# Shaping a nanobody interface against the nucleoid-associated protein DD614_00700

The starting design was a nanobody that sat with its CDR2 and neighbouring framework against a largely helical, acidic face of the bacterial nucleoid-associated protein DD614_00700.

Target: MYKGMGGFGGGMNMQQLMKQAQKMQADMQAKMEKAEEELENTTLTGTSGGGMVEVTCTGKKKITSVKIKPEIVDPDDIEMLEDLIVASVNDAYDQADKLEKSLKGDMPSGLGI

Starting nanobody: EVQLVESGGGVVQPGGSLRLSCAASGFTFDDIGMSWVRQAPGKGPEWVSWIYLKSDRKFYADSVKGRFTISRDNSKNTLYLQMNSLRPEDTALYYCARDNLGGSYYLSDYSSQGTLVTVSS

Predicted starting complex, target first:
């Protein structure tokens, strides 16, 4: 029973409080939708070895291209190529993580990474 | 504390030579790849050369290939850059860095002054 809330016009009533909460929730949803759209449409490039390997991804971490300069491709030293690819992917993904954090702020539900 | 201290810069005429040194401390030097990065006046950082940790592999930007030679002496924790046939466009502040992973240079991560190379005709 909400007797005291319905009788006082000078302060707040339950309908005003619910309208404010609904607006805050809608604003949060719009912010998250805008952030997701920007992540999906942003291209990020990670590199390693001074540009010998370049990996391109979206802000959602979908890898879209890998470019490797032929001079680092050596059948007798595949480990170096593997190291450079991993480093380029990690660099691209670090950029994607930083972009997401800047667009969305801290995580609201308790898991920080 | 990680420290990288560059030296060997100076003023030289076009066609001249300089040898840069980078003294490293505060980390295990022979466990990491090393690179040289330069920043010309009014420009962003430019990767120059890179030496791989796990094999004797050395790489150079196209602008310095055939003129510059990177090397390291793990017994002295020192990285070198031999610069020959210097040109006015090589004028820059030169930094050494641990493992260059991308086009964005992480100069703020190191307490480094760099060493200035001026090539003037």
């Amino acid at each position: 029973m909400y007797k005291g809330m319905g009788g006082f016009g000078g302060g707040m009533n339950m309908q005003q409080l619910m309208k404010q909460a609904q607006k805050m929730q809608a604003d949060m949803q719009a912010k998250m939708e805008k952030a997701e759209e920007e992540l999906e449409n942003t291209t990020l490039t990670g590199t390693s070895g001074g540009g010998m390997v370049e990996v391109t991804c979206t802000g959602k971490k979908k890898i879209t291209s890998v470019k490797i300069k032929p001079e680092i491709v050596d059948p007798d030293d595949i480990e170096m190529l593997e190291d450079l690819i991993v480093a380029s992917v990690n660099d691209a993904y670090d950029q994607a993580d930083k972009l997401e954090k800047s667009l969305k702020g801290d995580m609201p539900s308790g898991l920080g990474i | 504390e990680v420290q990288l201290v560059e030296s060997g810069g100076g003023v030289v005429q076009p066609g001249g030579s300089l040898r840069l040194s980078c003294a490293a401390s505060g980390f295990t030097f022979d466990d990491i790849g090393m690179s040289w990065v330069r920043q010309a006046p009014g420009k962003g950082p430019e990767w120059v050369s890179w030496i791989y940790l796990k094999s004797d592999r050395k790489f150079y930007a196209d602008s310095v290939k055939g003129r510059f030679t990177i090397s390291r002496d793990n017994s002295k924790n020192t990285l070198y850059l031999q610069m020959n046939s210097l040109r006015p466009e090589d004028t820059a502040l030169y930094y050494c860095a641990r493992d260059n992973l991308g086009g964005s240079y992480y100069l703020s991560d190191y307490s480094s002054q760099g060493t200035l190379v001026t090539v003037s005709s």

Numbering runs sequentially along each chain rather than by an antibody scheme, and residues belong to the nanobody unless labelled as the target's. W47, W50, Y52 and F59 covered a patch formed by target G49, G50, M52, I72, M80 and L84. Around it, K54 formed salt bridges with target E79 and D83, R57 with target D74 and D77, and K65 with target E71.

All structures and binding changes here were computed, and none was measured experimentally. A script chose each candidate's replacements and applied them to the template, meaning the best design so far.

## The aromatic patch and the base of CDR3

The first candidate was W50Y/K54R. W50 had rested on target G49 and L84, while K54 paired with target E79 and D83. It was predicted to bind more tightly and became the template. Y50 kept tryptophan's partners, R54 paired only with target E79, and the nanobody shifted so that D99 met target S48 and hydrogen-bonded to the backbone of target G49. That new anchor may explain the gain, though neither replacement could be credited alone.

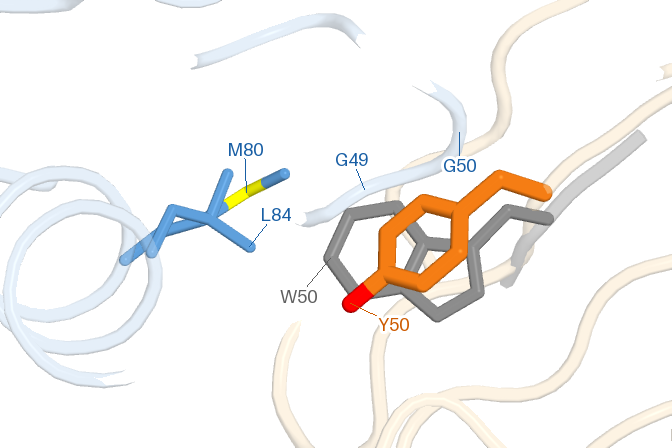
W50Y beside target G49 and L84, with the old side chain gray, the new one orange and target residues blue. The close-ups each come from a single predicted structure, whose polar contacts are dashed; the text follows the consensus of the predictions, so the two can differ.

D99L/N100S/S104G changed that anchor along with N100 and S104, which grazed target A87 and D94, respectively. Predicted binding was far weaker, and the nanobody could not be placed reliably. Leucine's side chain cannot hydrogen-bond to a backbone, which plausibly contributed.

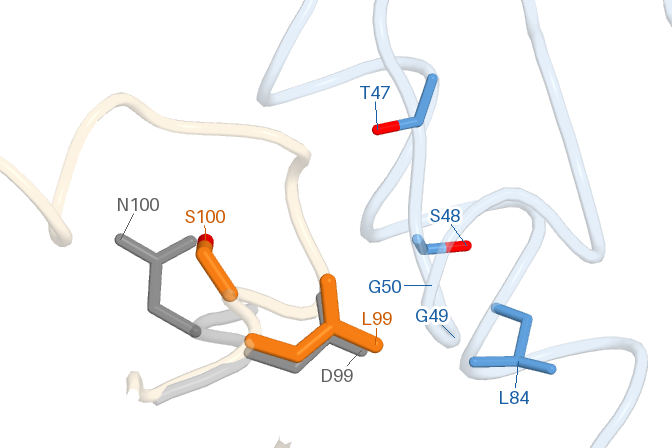
D99L and N100S near target S48 and G49, with the variant overlaid on the template's pose.

In F59T/G103L/S104N, the original F59 lay against target M52, I72 and M80, G103 had no stable partner, and S104 skimmed target D94. This candidate was predicted to bind much more weakly. No dependable arrangement emerged, perhaps because threonine was too small and polar to cover those hydrophobic side chains.

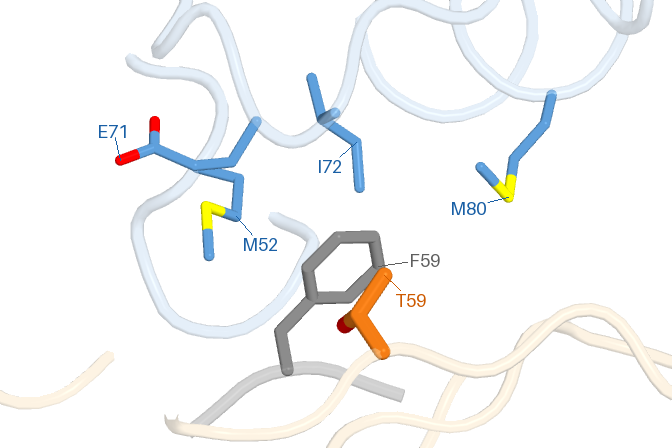
F59T among target M52, E71, I72 and M80.

Y52F/G103Y/S104E altered the same loosely engaged CDR3 positions plus Y52, which touched target M80 and hydrogen-bonded to target D83. The prediction was for far weaker binding, with no settled placement. Phenylalanine lacks the bonding hydroxyl, and glutamate near target D94 may have added repulsion.

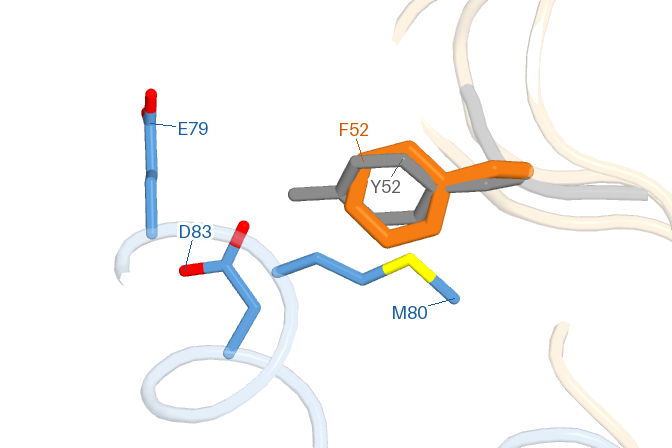
Y52F near target E79, M80 and D83, superimposed on the template's pose.

## CDR2 and the acidic rim

Next came R54K/S55H/Y105T. R54 had paired with target E79, while S55 and Y105 held no consistent contact in this template. The candidate was predicted to bind more tightly, and all three replacements were carried forward. K54 bridged target E79 and D83, H55 lay against and hydrogen-bonded to target D77 and E79, and T105 stayed free. Fuller engagement of the acidic rim was the likely reason, since histidine reaches farther than serine.

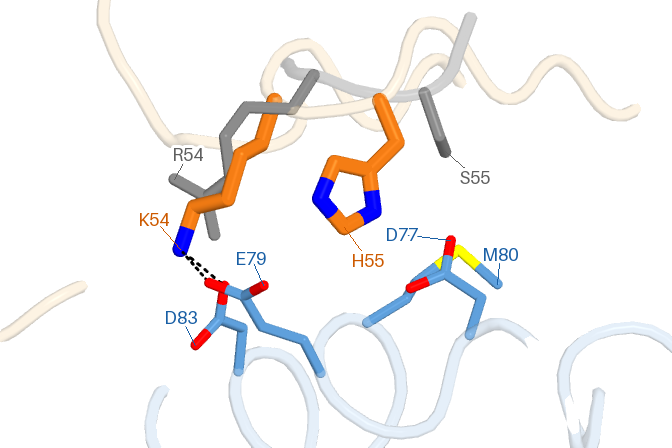
R54K and S55H facing target D77, E79 and D83.

R57Y/F59Y/D99I involved R57's salt bridges to target D74 and D77, F59's hydrophobic seat, and D99's bond to target G49. Modelled binding became far weaker, leaving the orientation unresolved. Losing a positive charge and a backbone hydrogen bond together may have been too costly.

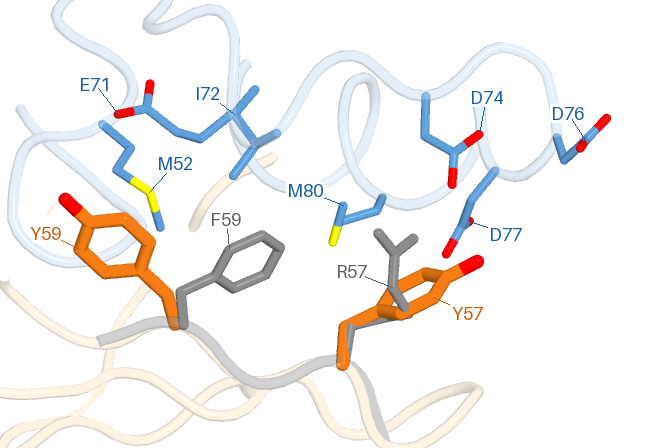
F59Y and R57Y near target I72, D74, D77 and M80, laid onto the template's pose.

Y50S/Y52R/F59Y changed the rings that together covered target G49, M52, I72, M80, D83 and L84. The resulting nanobody was predicted to bind much more weakly and had no trustworthy fit. Serine and arginine probably left too little aromatic surface over the patch.

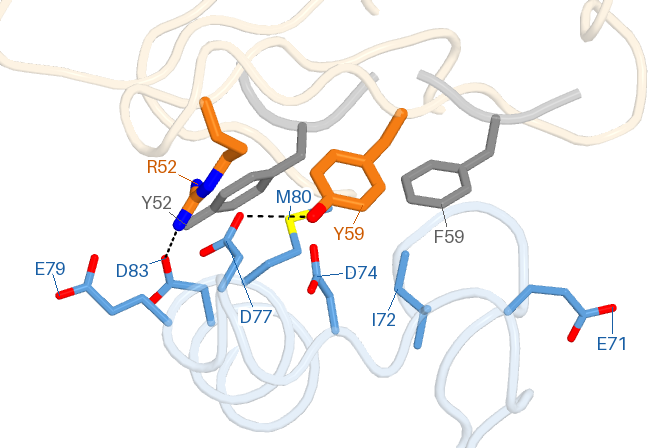
F59Y and Y52R with target I72, M80 and D83.

## CDR3 along the target helix

Before N100Y/G102Q/D109Y, N100 touched target N90 and hydrogen-bonded to target D94, G102 brushed target N90, and D109 had no regular partner. This combination was predicted to bind more weakly. None of the new side chains engaged steadily, and the nanobody shifted, bringing W47 onto target M52 and Y106 onto target D83. Those additions apparently did not offset the lost helix contacts.

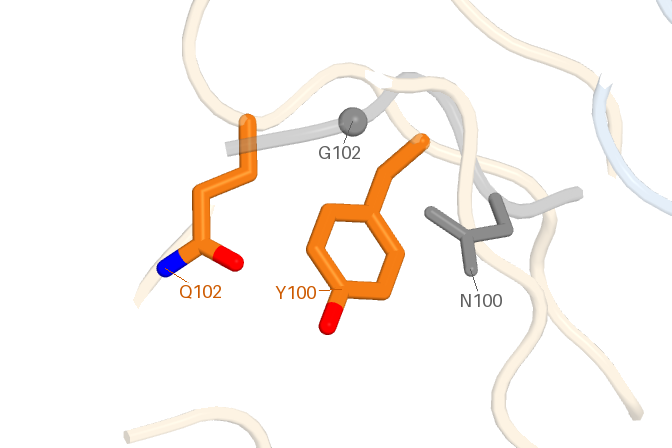
N100Y and G102Q, with the template laid onto the new pose and no target residue close enough to draw.

H55S/N100Y/T105P replaced N100 again, together with the uninvolved T105 and the histidine that held target D77 and E79. Weaker binding was predicted. Y100 lay along target N90, D91 and D94, but S55 made no lasting contact and K54 lost its bridge to target D83. The cost may therefore have arisen at the acidic rim.

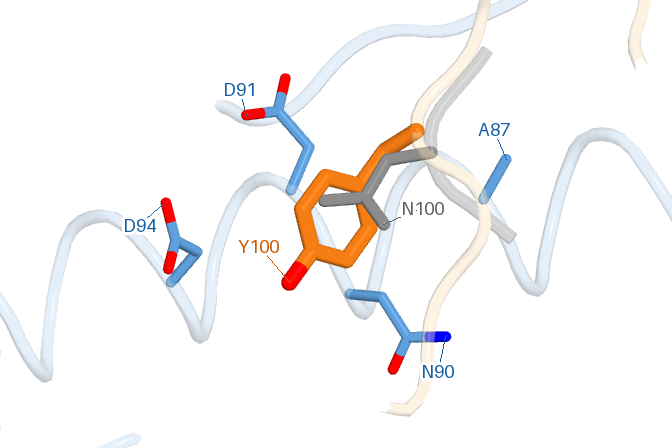
N100Y beside target A87, N90, D91 and D94.

## The hydrophobic centre and its borders

Y52W/F59K/T105N exchanged both Y52 and F59, which shared target M80, plus the free T105. It was predicted to bind far more weakly. W52 spread across target D77, E79, M80 and D83 without tyrosine's hydrogen bond, and H55 lost target E79. K59 gained a salt bridge to target D74 but left target M52 and M80, suggesting that an extra charge pair was a poor trade for hydrophobic cover.

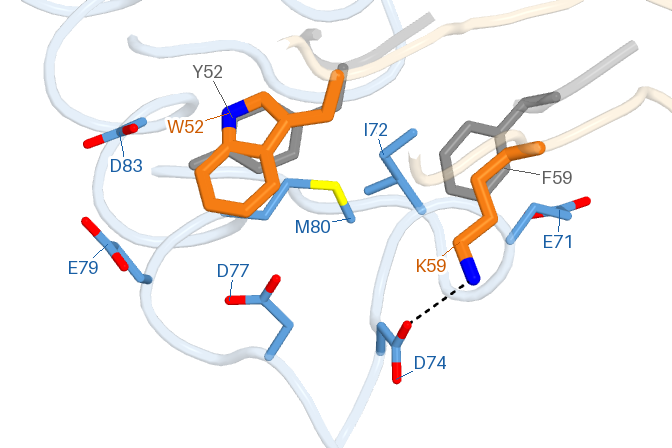
F59K and Y52W with target I72, D74, M80 and D83.

In D31R/D99Y/T105K, D31 had only grazed target D83 and T105 was unengaged, whereas D99 contacted target S48, G49 and A87. Expected binding fell sharply, and no reliable complex formed in the model. Positive charge might seem suited to this acidic target, but tyrosine may have been too bulky for the aspartate's site.

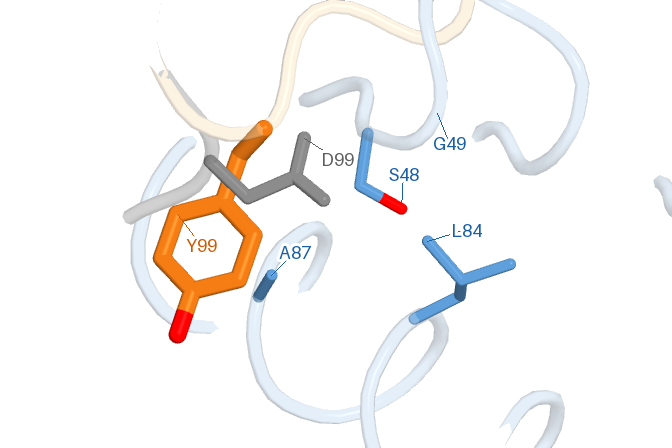
D99Y near target S48, G49, L84 and A87, overlaid on the template's pose.

F59N/G102N/S108P combined a change at F59, seated on target M52, I72 and M80, with changes at G102, just reaching target N90, and the noncontacting S108. Much weaker binding was predicted, without a clear placement. Asparagine probably suited the hydrophobic site poorly, although the other replacements could also have distorted CDR3.

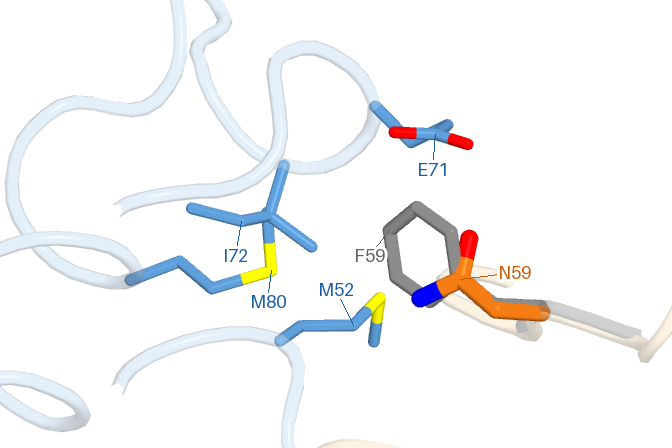
F59N near target M52, I72 and M80, shown in the template's pose.

D31K/F59P/N100Y altered that same seat, D31's glancing contact with target D83, and N100's hold on target N90 and D94. This candidate, too, was predicted to bind far more weakly. Its contacts could not be trusted, but proline both removes the aromatic ring and tends to disrupt a strand.

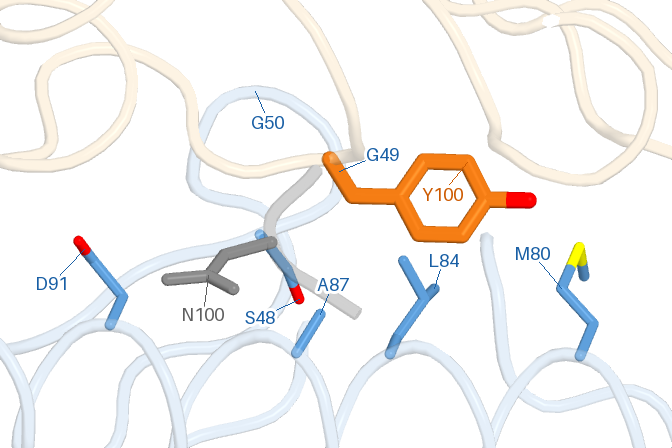
N100Y with target L84, A87 and D91, superimposed on the template's pose.

Y50D/Y52F/F59H revisited the central rings, including Y50 on target G49, M52 and L84, and Y52 with its bond to target D83. Predicted binding was again much weaker, and the orientation was uncertain. Placing aspartate against a hydrophobic patch ringed by acids was one likely liability.

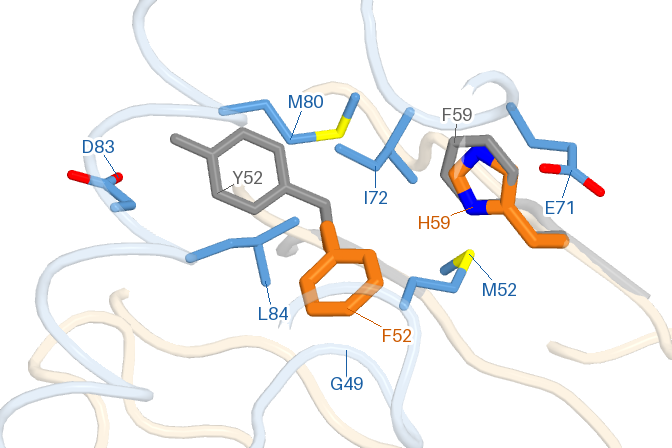
Y52F and F59H near target M52, I72, M80 and D83, laid onto the template's pose.

R57K/F59P changed the arginine bridging target D74 and D77 and the phenylalanine covering target M52, I72 and M80. The pair was predicted to bind much more weakly. In a shifted pose, K57 retained only target D74, P59 retained only target M80, and Y52 lost its hydrogen bond to target D83. The disruption seemed to spread beyond the replaced residues.

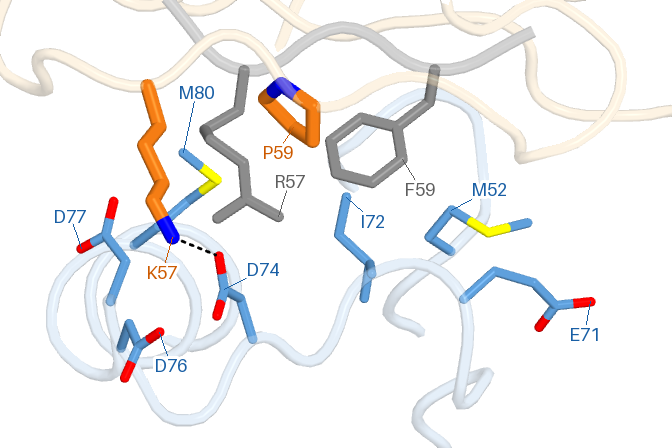
R57K and F59P with target M52, I72, D74, D77 and M80.

For D31V/Y50W/N100Y, the outgoing D31 skimmed target D83, Y50 covered target G49, M52 and L84, and N100 engaged target N90 and D94. Tighter binding was predicted, making this the template. W50 reached target M80 while keeping target G49 and L84, W47 took up target M52, and I32 settled against target D83 and L84. V31 had no steady partner, Y100 only brushed target A87, and H55 lost its hydrogen bond to target E79. Better hydrophobic packing seemed likely, but tryptophan could not take sole credit, especially as the reverse replacement had featured in an earlier gain.

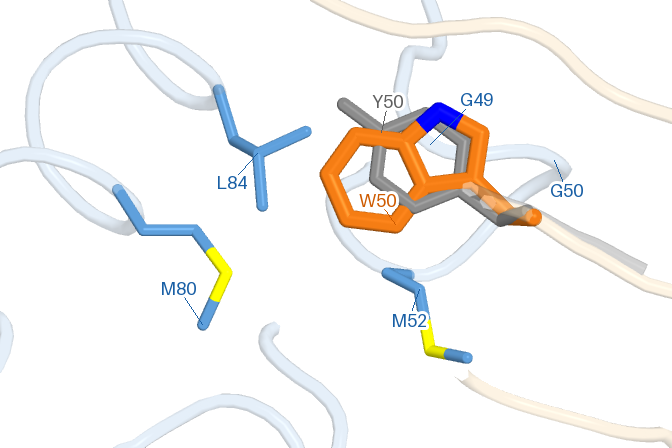
Y50W among target G49, M52, M80 and L84.

## Around the target's aspartate loop

R57K/T105S replaced R57, which bridged target D74 and D77 and leaned on target M80, and T105, now just touching target D94. Predicted binding was essentially unchanged, so the template stayed. K57 preserved those bridges and the packing, while S105 was free. Lysine apparently sufficed, pointing to proline as the likelier problem in R57K/F59P.

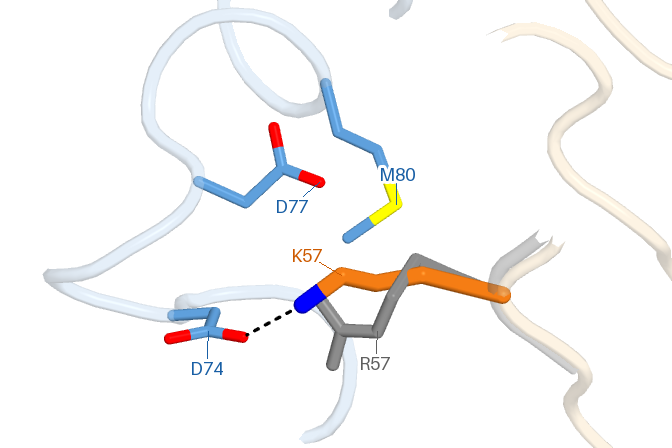
R57K beside target D74, D77 and M80.

I32Y/R57Y/F59L changed I32, resting on target D83 and L84, along with R57's charge pairs and F59's hydrophobic seat. It was predicted to bind far more weakly. The nanobody moved, Y32 found no stable partner, and H55 lost its packing on target D77 and E79. Y57 bonded to the backbone of target E71, and L59 touched target G49, M52 and I72, but these contacts probably could not replace the lost salt bridges and packing.

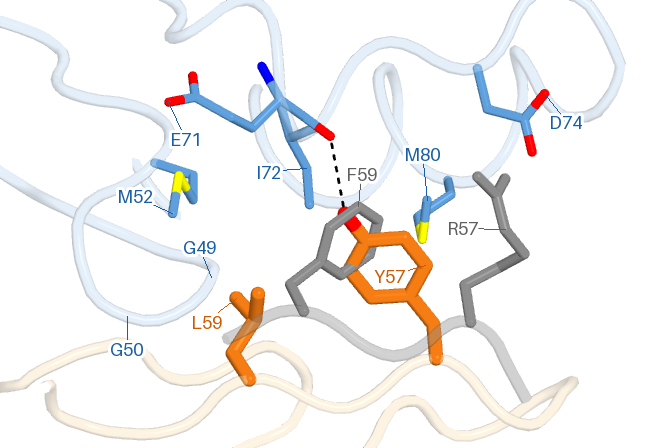
F59L and R57Y with target M52, E71, I72 and M80.

In D56G/R57K/S104R, D56 had no consistent contact, R57 bridged target D74 and D77, and S104 hydrogen-bonded to target D91 and, through its own backbone, target D94. The candidate was predicted to bind about as tightly as the template and was not adopted. K57 kept the bridge to target D74 and lay against target D77 and M80, while R104 only grazed serine's former partners. The contacts did not explain why losing those bonds cost so little.

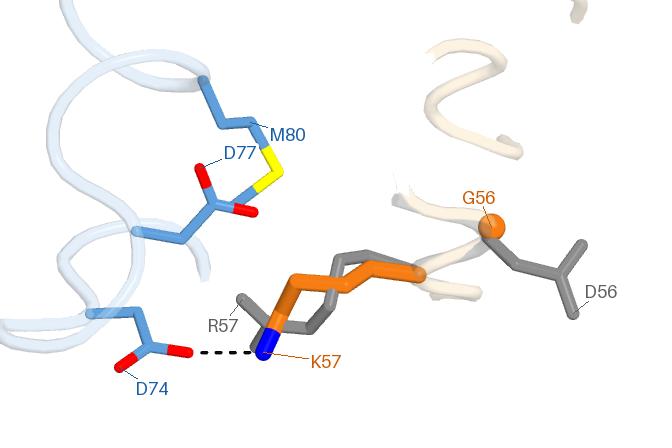
R57K and D56G near target D74, D77 and M80.

## The whole interface

The best design was the template produced by D31V/Y50W/N100Y: EVQLVESGGGVVQPGGSLRLSCAASGFTFDVIGMSWVRQAPGKGPEWVSWIYLKHDRKFYADSVKGRFTISRDNSKNTLYLQMNSLRPEDTALYYCARDYLGGSTYLSDYSSQGTLVTVSS

It differed from the start by D31V/S55H/N100Y/Y105T, since positions 50 and 54 had returned to their original residues. It was predicted to bind far more tightly than the starting nanobody, with moderate confidence in the modelled interface.

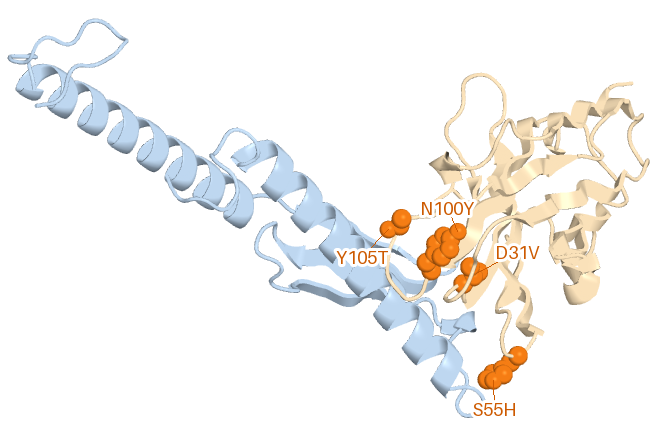
The whole complex, with the target pale blue, the nanobody pale orange and side chains that differ from the start as orange spheres.

The predictions favored an aromatic centre over target M52, I72, M80 and L84: W47, tryptophan or tyrosine at 50, Y52 with its hydroxyl available to target D83, and F59, with I32 packing alongside. At the acidic rim, they favored lysine or arginine at 54 and 57 and a hydrogen-bonding histidine at 55. In CDR3, they favored keeping D99 against the backbone of target G49, while L101 and S104 followed the target helix. Positions 104 and 105 appeared more forgiving.

Every candidate that replaced Y52, F59 or D99 was predicted to bind far more weakly, although each carried other replacements too. The predictions thus argued against disturbing those residues, putting a small or acidic side chain at 50, removing the positive charge at 57, or giving up hydrophobic cover for another salt bridge.